# Side-chain changes in a minibinder directed at PurS

The target was PurS, a subunit of the purine biosynthesis enzyme phosphoribosylformylglycinamidine synthase, from a Dadabacteria bacterium. Its site consisted mostly of loops bordered by helix and strand. All structures and binding outcomes described here were computed, not measured.

Target sequence: MKQFSVKIEVKLKPVVLDPQGKAVLNALSGLGFSGVSDARVGKIVELTMEGASADEVGRKADEMCRKLLSNPVIEDSSVEITEK

Starting sequence of the 84-residue binder: SNLSPAAKSFLDVLYMTGDLELIGKAFDENIGRFTKFDRKVLKELLSEYIKISKKAIKEGEEVEYAEKSVKLYKERLEMLKELN

This is the structural model for those sequences.
């Protein structure tokens, strides 16, 4: 079995309301930062996984996203896999 | 105005996972401590999520998940409306 670093990025789909992004945008304005027209907040989940291949690990990571790590209706997820 | 710790706790779960049981549980555990401002923000958010989920159903995308999410969000939206 090989060991892999798996980086999962989960972001709201572009048209979805982001209250955390709006809060960040407002706070930046209040601190005097101008020229910021939008802010979006996402998440990164980093896993260390064992598997026979990157393809196998990738399929498992996609399943983790569908079952737990993302809401498929309102979020987009992407997976980057690096063998250790 | 700022979101209370209770609303932030719920939003943390909502943004961390797509698991509707965990999301519903987090909402139910925190609703008793939502402020008026929290309820206003969350009514808007849940209403938007219902609209997006219904669009996914019409388009045949993630239909089973989207139907479950509409039921979950509608029930909680009604709970928020009854507190005002």
């Amino acid at each position: 079995m090989k060991q892999f670093s798996v980086k999962i990025e989960v972001k709201l789909k572009p048209v979805v309301l982001d209250p955390q992004g709006k809060a960040v945008l407002n706070a930046l304005s209040g601190l005097g930062f101008s020229g910021v027209s939008d802010a979006r907040v996402g998440k990164i989940v980093e896993l260390t996984m064992e598997g026979a291949s990157a393809d196998e690990v990738g399929r498992k990571a996609d399943e983790m996203c569908r079952k737990l790590l993302s809401n498929p209706v309102i979020e987009d997820s992407s997976v980057e896999i690096t063998e250790k | 105005s700022n979101l209370s710790p209770a609303a932030k706790s719920f939003l943390d779960v909502l943004y961390m996972t797509g698991d509707l049981e965990l999301i519903g549980k987090a909402f139910d555990e925190n609703i008793g401590r939502f402020t008026k401002f929290d309820r206003k923000v969350l009514k808007e958010l849940l209403s938007e999520y219902i609209k997006i989920s219904k669009k996914a159903i019409k388009e045949g995308e993630e239909v089973e998940y989207a139907e479950k999410s509409v039921k979950l969000y509608k029930e909680r939206l009604e709970m928020l409306k009854e507190l005002n």

On the target, the site comprised the stretch from Val15 to Gln20, the strand residue Lys43, and the segment from Lys67 to Glu75. Below, residues belong to the binder unless marked as the target's. Each candidate was made from the running best, initially the starting design, and compared with it.

## 1. Gly18Glu/Leu45Phe/Glu48Val

Gly18Glu/Leu45Phe/Glu48Val lowered the predicted affinity, and the candidate was dropped. Loop residue Gly18 had formed a backbone hydrogen bond with target Leu68, while Leu45 and Glu48 in helix 3 had rested against target Pro19 and Leu17, respectively. The variant could not be placed reliably. A glutamate may have crowded the close backbone approach that glycine allowed.

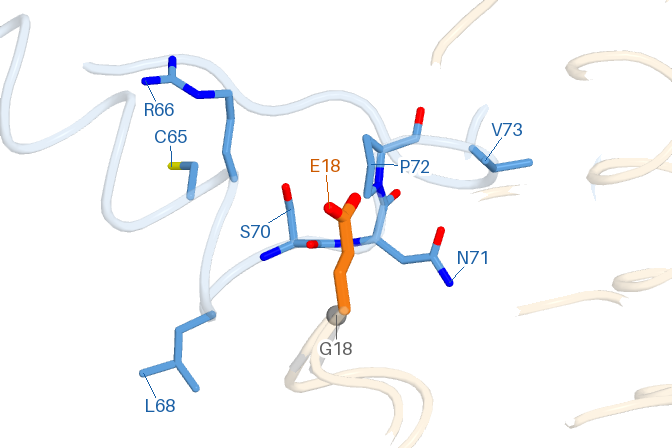
Gly18Glu laid onto the earlier design's pose near target Leu68, Ser70 and Asn71, with the old side chain gray, the new one orange and target residues blue. These views use one predicted model apiece and draw its polar contacts as dashes; a bond that most other predictions lack is treated as absent in the text.

## 2. Leu22Ile/Tyr49Phe/Ala66Met

In the Leu22Ile/Tyr49Phe/Ala66Met variant, modelled binding was about as strong as in the running best, which was retained. Position 22 in helix 2 still only grazed target Leu68. Position 49 in helix 3 kept target Ile74 but exchanged target Val16 for Val73, and Met66 in helix 4 reached target Pro72 and Val73. Elsewhere, Tyr15 changed partners, while Leu45 and Ile52 lost packing. Gains and losses apparently cancelled.

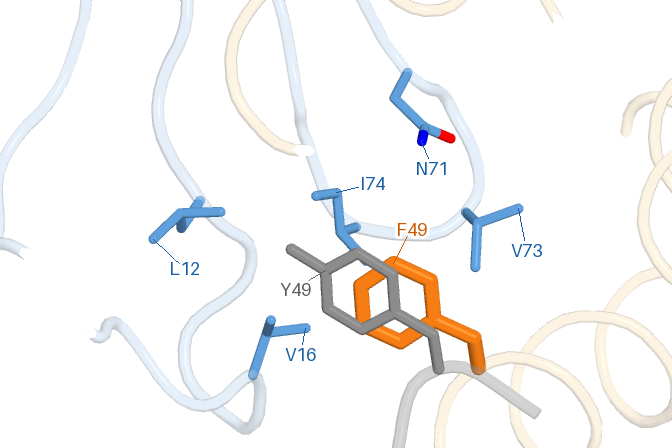
Tyr49Phe with target Val16, Val73 and Ile74.

## 3. Tyr15Phe/Tyr65Phe

Tyr15Phe/Tyr65Phe was predicted to bind on a par with the running best and was not adopted. In helix 1, Phe15 kept the contact with target Gln20 and the backbone hydrogen bond to target Lys43, adding packing against target Leu12 and Pro19. In helix 4, Phe65 lost the hydrogen bond to target Asn71 but still covered target Asn71, Pro72 and Val73. Asp12 gained a hydrogen bond to target Gln20. The hydroxyls seemed dispensable as a pair.

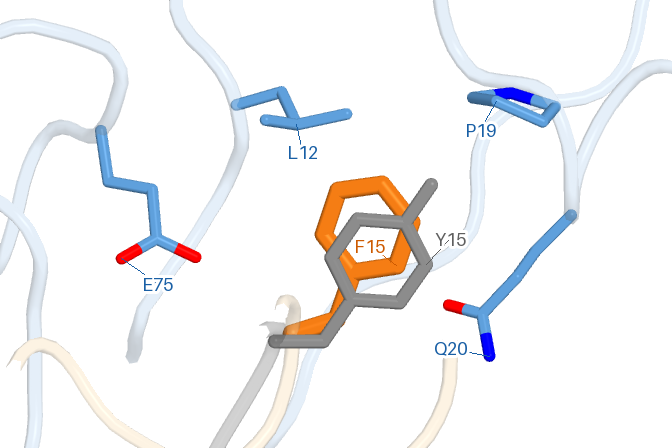
Tyr15Phe with target Leu12, Pro19 and Gln20.

## 4. Met16Phe/Gly18Ile/Glu62Gln

As for Met16Phe/Gly18Ile/Glu62Gln, predicted binding suffered, and the candidate was discarded. Met16 in helix 1 had hydrogen-bonded through its backbone to target Lys43, and loop residue Glu62 had lain against target Pro72. No dependable complex emerged. A branched side chain at position 18 could have obstructed the backbone pairing with target Leu68, although the other mutations could not be excluded.

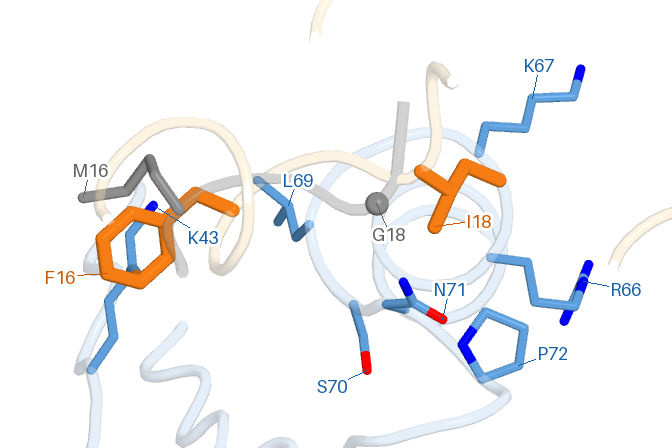
Gly18Ile and Met16Phe with target Lys43, Lys67, Leu69 and Ser70.

## 5. Thr17Ile/Glu48Leu/Ser53Phe

Thr17Ile/Glu48Leu/Ser53Phe reduced the computed affinity and was set aside. Loop residue Thr17 had both touched target Leu68 and hydrogen-bonded to its backbone, a role that isoleucine, lacking a hydroxyl, could only partly fill. In helix 3, leucine replaced the glutamate beside target Leu17, and a large ring replaced the serine that skimmed target Val73. The pose was too uncertain to distinguish these effects.

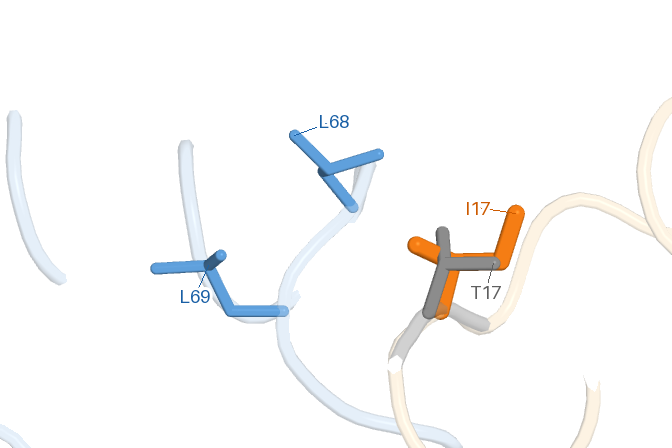
Thr17Ile with target Leu68 and Leu69.

## 6. Tyr15Phe/Glu48Tyr/Tyr65Phe

In the Tyr15Phe/Glu48Tyr/Tyr65Phe variant, predicted binding was far stronger, and it became the running best. Tyr48 kept the packing against target Leu17 and added a hydrogen bond to its backbone. Phe15 lay against target Pro19 and Gln20, Phe65 covered target Asn71 to Val73 without the former hydrogen bond, and Leu45 eased away from target Pro19.

This candidate differed from candidate 3 only by Glu48Tyr, which therefore accounted for the gain in this background. Tyrosine probably suited the site because its ring could cover a leucine while its hydroxyl could reach the polar main chain.

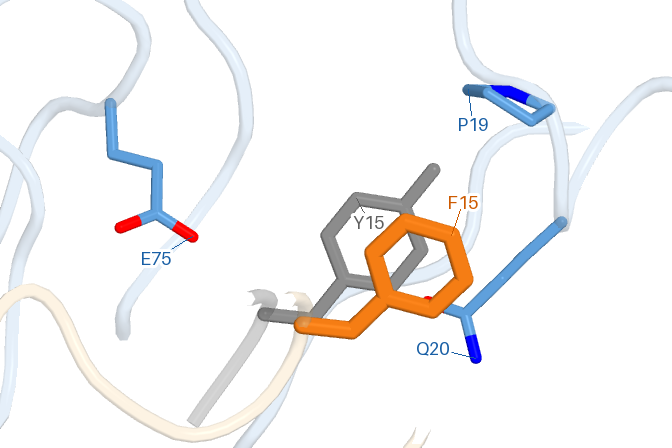
Tyr15Phe with target Pro19, Gln20 and Glu75.

## 7. Met16Asn/Tyr48Glu/Glu62Asp

Met16Asn/Tyr48Glu/Glu62Asp was predicted to bind much more loosely than the running best and was dropped. No trustworthy pose was obtained. Reverting position 48 removed the tyrosine that had engaged target Leu17, a likely contributor to the loss. The candidate also placed a short polar residue near target Lys43 and shortened the side chain that had reached target Pro72.

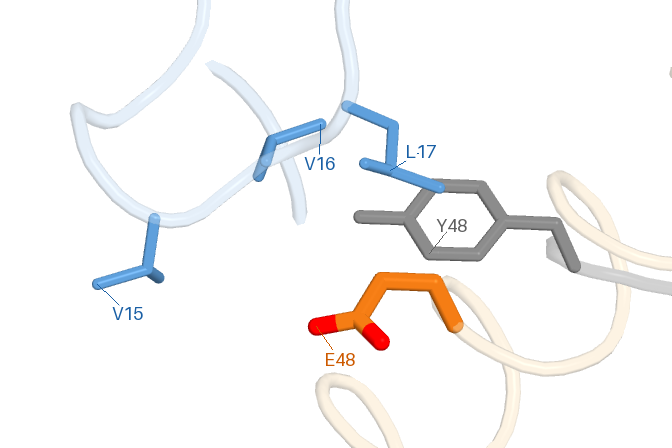
Tyr48Glu with target Val15, Val16 and Leu17.

## 8. Asp19Asn/Tyr48Glu/Phe65Tyr

With Asp19Asn/Tyr48Glu/Phe65Tyr, modelled binding suffered greatly, and the running best stood. Loop residue Asn19, like the aspartate, only brushed target Lys67 and Leu68. Glu48 still touched target Leu17 but lacked the hydrogen bond to its backbone, whereas Tyr65 regained the one to target Asn71. The exchange suggested that the tyrosine was worth more at position 48 than at 65.

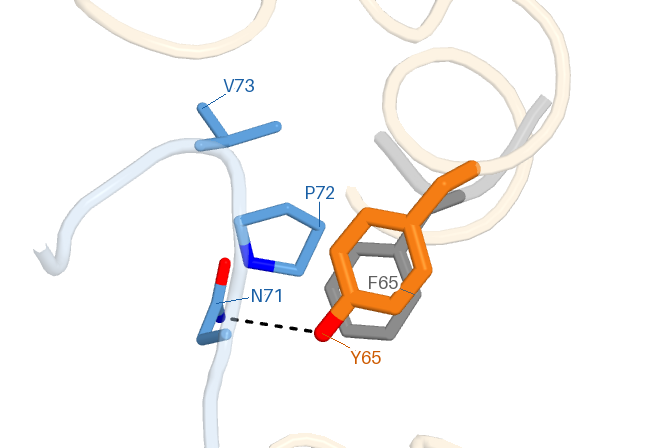
Phe65Tyr with target Asn71, Pro72 and Val73.

## 9. Ile52Ala/Phe65Tyr/Ala66Leu

Ile52Ala/Phe65Tyr/Ala66Leu sharply lowered the predicted affinity and was not kept. Ile52 in helix 3 had nestled against target Val16 and Ile74, which alanine was probably too short to reach. The other mutations added a hydroxyl and extra bulk near target Val73. Bulk alone was a weak explanation, since Met66 had been tolerated in candidate 2, and no reliable pose was available to settle the question.

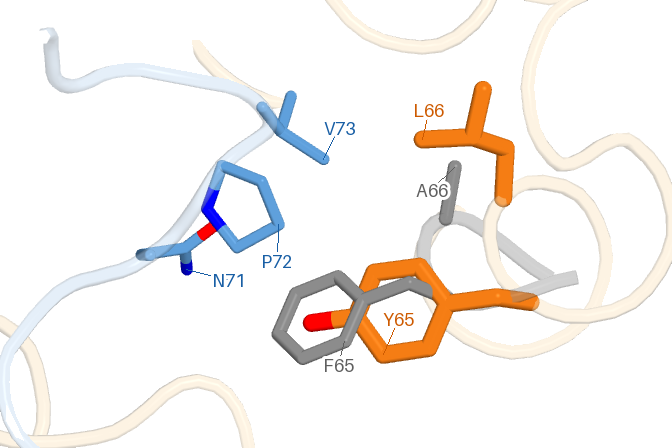
Phe65Tyr and Ala66Leu with target Asn71, Pro72 and Val73.

## 10. Met16Leu/Ala66Pro

In the Met16Leu/Ala66Pro variant, computed binding was far weaker than in the running best, which remained in place. The complex could not be modelled with confidence. Ala66 had scarcely met target Val73, but proline lacks a backbone amide hydrogen and may have distorted helix 4 beside Phe65. Leucine could in principle have kept the backbone bond from position 16 to target Lys43, so its role was unclear.

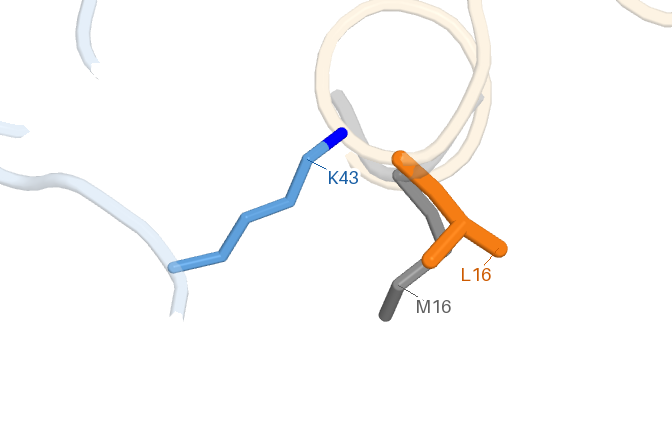
Met16Leu with target Lys43.

## 11. Phe15Glu/Leu45Ile/Phe65Tyr

Phe15Glu/Leu45Ile/Phe65Tyr was expected to bind more loosely than the running best and was discarded. Glu15 preserved the backbone bond to target Lys43 but lost the packing against target Pro19 and Gln20. Ile45 gave up a marginal contact with target Pro19, and Tyr65 packed as before without recovering its hydrogen bond. Uncovering the nonpolar proline was a plausible cause.

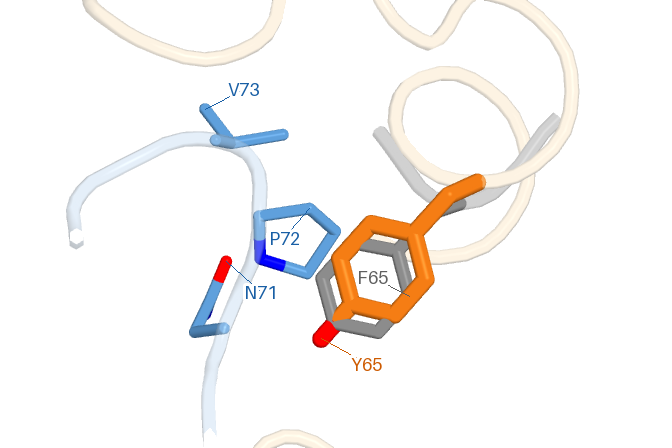
Phe65Tyr with target Asn71, Pro72 and Val73.

## 12. Met16Leu/Ile52Val/Ala56Asp

In the case of Met16Leu/Ile52Val/Ala56Asp, predicted binding deteriorated severely, and the candidate was dropped. No convincing pose resulted. Valine shortened the side chain facing target Val16 and Ile74, while Asp56 in helix 3 placed a charge beside the nonpolar target Val73, where shedding water would be costly. Met16, near target Lys43, had also been replaced, so the cause remained open.

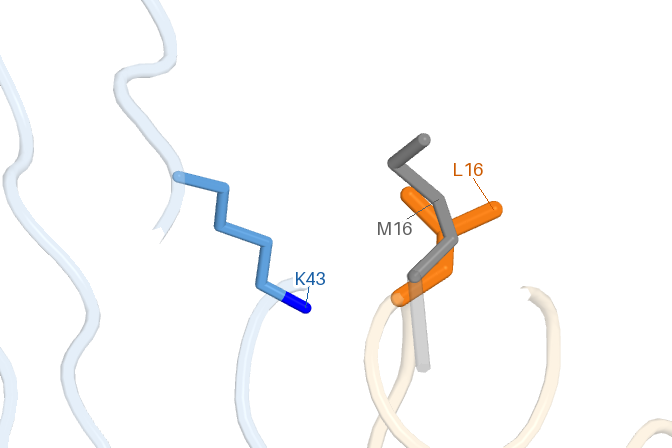
Met16Leu with target Lys43.

## 13. Asp19Asn/Gly24Lys

Asp19Asn/Gly24Lys raised the predicted affinity and was carried forward as the running best. Where aspartate had made only glancing contact, Asn19 hydrogen-bonded to the backbone of target Lys67 and settled against target Leu68. An amide can donate a hydrogen bond to a backbone carbonyl, which a carboxylate cannot. Lys24 made no lasting target contact but may have stabilized helix 2 relative to glycine. Asn19 had not formed this bond in candidate 8, so its effect probably depended on context.

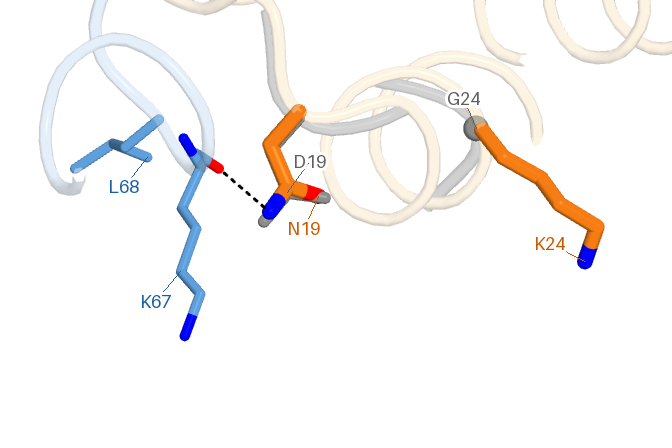
Asp19Asn and Gly24Lys with target Lys67 and Leu68.

## 14. Gly18His/Ser53Met/Ala56Phe

In the Gly18His/Ser53Met/Ala56Phe variant, modelled binding was much weaker than in the running best, which was kept. Every mutation added bulk, at the backbone pairing with target Leu68 or beside target Val73, against which Ala56 now rested. Crowding was a reasonable inference, although no reliable pose was found to confirm it.

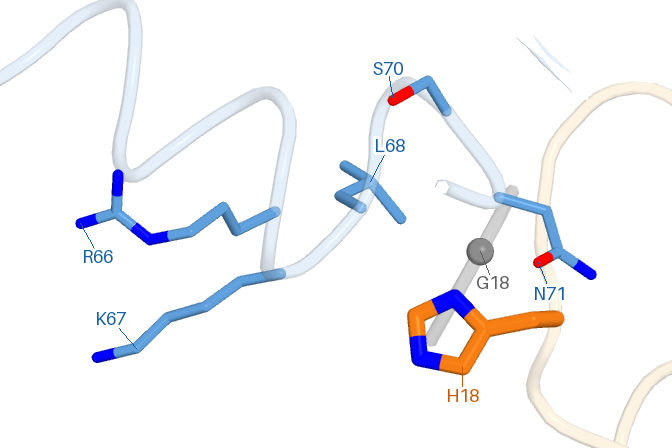
Gly18His with target Lys67, Leu68, Ser70 and Asn71.

## 15. Phe15Leu/Gly18Ala/Phe65Ala

Phe15Leu/Gly18Ala/Phe65Ala was predicted to bind far less tightly and was set aside. The variant, whose placement was uncertain, lacked the rings that had covered target Pro19 and Gln20 and target Asn71 to Val73. Even a methyl group at position 18 may have disturbed the approach to target Leu68, but the loss of aromatic packing could equally have explained the result.

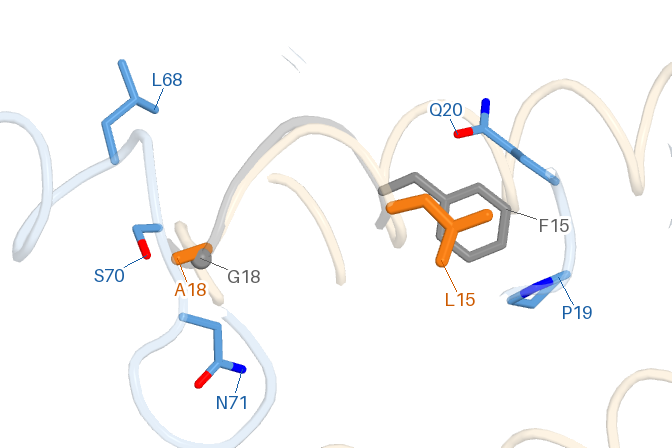
Gly18Ala and Phe15Leu with target Pro19, Gln20 and Leu68.

## 16. Leu22Arg/Ser53Val

As for Leu22Arg/Ser53Val, computed binding suffered heavily, and the running best was unchanged. Arg22 and Val53 made fuller contact with target Leu68 and Val73, respectively, and Tyr73 in helix 4 gained a hydrogen bond to target Asn71, while Ile52 lost its packing against target Ile74. These contacts did not explain so large a decline. A charge beside a leucine, or a β-branched residue within a helix, may have carried a cost.

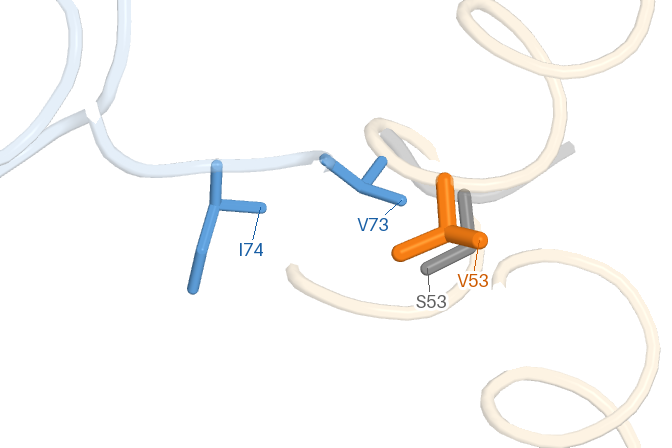
Ser53Val with target Val73 and Ile74.

## 17. Ile52Val/Ser53Asn/Glu62Gln

Ile52Val/Ser53Asn/Glu62Gln increased the predicted affinity and became the running best. Asn53 now lay against target Val73, and Gln62 extended its packing from target Pro72 to Val73 as well. Val52 left target Val16 and only skimmed target Val73 and Ile74, and Tyr49 lost its packing against target Ile74. Neutral amides may have covered this nonpolar patch without the cost of burying a charge, though no mutation could be credited alone.

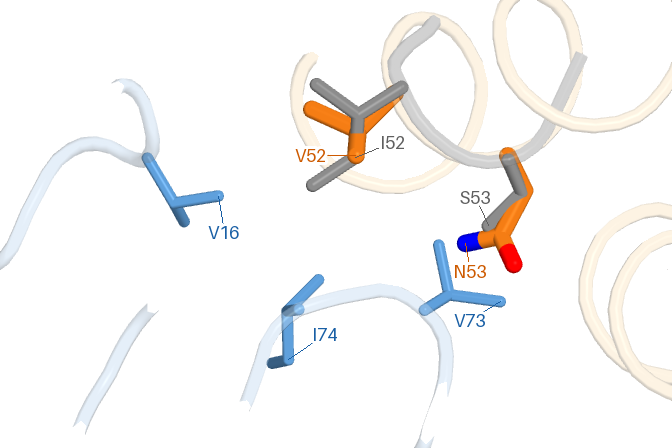
Ile52Val and Ser53Asn with target Val16, Val73 and Ile74.

## 18. Met16Gln/Val52Pro/Ala66Thr

In the Met16Gln/Val52Pro/Ala66Thr variant, predicted binding was far weaker than in the running best, and it was discarded. No credible complex was obtained. Val52 and Ala66 had made only slight contact around target Val73, so an effect on the fold seemed plausible, especially from proline within helix 3. Replacing Met16, near target Lys43, again coincided with an uncertain pose.

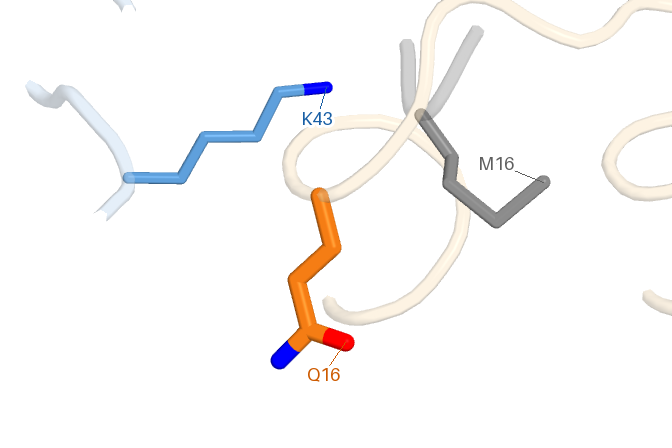
Met16Gln with target Lys43.

## 19. Phe15Gln/Thr17Phe/Gln62Val

Phe15Gln/Thr17Phe/Gln62Val was expected to bind more loosely than the running best and was not adopted. Gln15 gained a hydrogen bond to target Gln20 and kept the backbone bond to target Lys43, but left target Pro19. Phe17 still touched target Leu68 without bonding to its backbone, and Val62 retained the contacts with target Pro72 and Val73. The new polar contact apparently failed to offset the loss of the ring at 15 and the hydroxyl at 17.

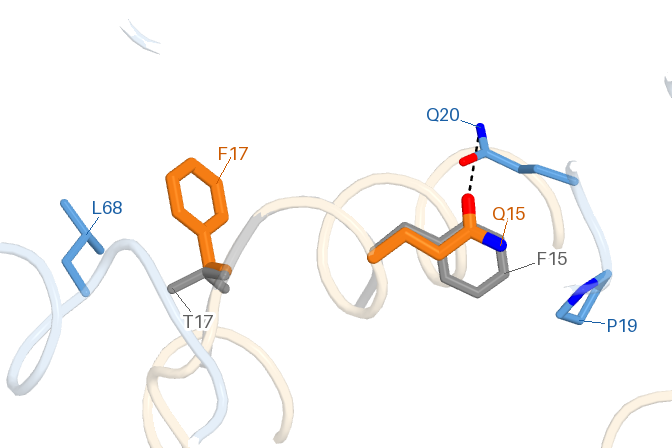
Phe15Gln and Thr17Phe with target Pro19, Gln20 and Leu68.

## The final design and the preferences of the site

Candidate 17 was the best design overall, combining the mutations of candidates 6, 13 and 17. Its interface was modelled confidently, and it was predicted to bind far better than the starting design.

Final sequence: SNLSPAAKSFLDVLFMTGNLELIKKAFDENIGRFTKFDRKVLKELLSYYIKVNKKAIKEGEQVEFAEKSVKLYKERLEMLKELN

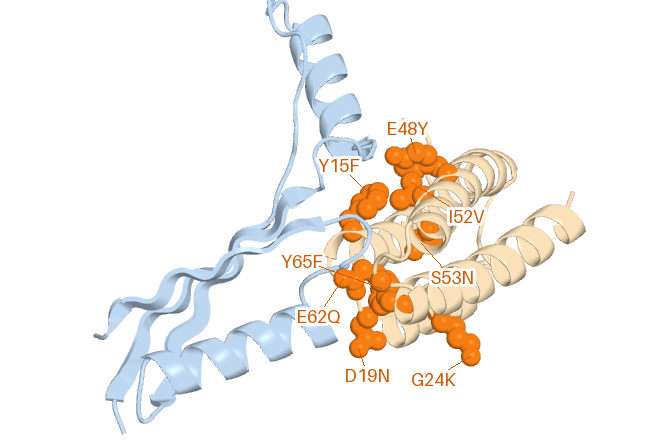
The whole final complex, with the target pale blue, the binder pale orange and side chains that differ from the start shown as orange spheres.

The predictions favored aromatic rings over the target's nonpolar patches, together with hydrogen bonds to its backbone. The clearest case was Tyr48, which supplied both at target Leu17. Phe15 covered target Pro19 and Gln20, and Phe65 covered target Asn71 to Val73, while neutral amides at 53 and 62 accompanied improved predicted binding around target Pro72 and Val73. Met16 bonded through its backbone to target Lys43, and the adjoining loop engaged target Lys67 and Leu68 through a hydroxyl at 17, a glycine at 18 and an amide at 19.

The predictions disfavored every candidate that replaced Met16, Thr17 or Gly18, although none of these changes was tested alone. With the same caveat, they argued against losing the rings at 15, 48 or 65, placing large side chains at 53 or 56, introducing charge beside target Val73, and putting proline into helices 3 or 4.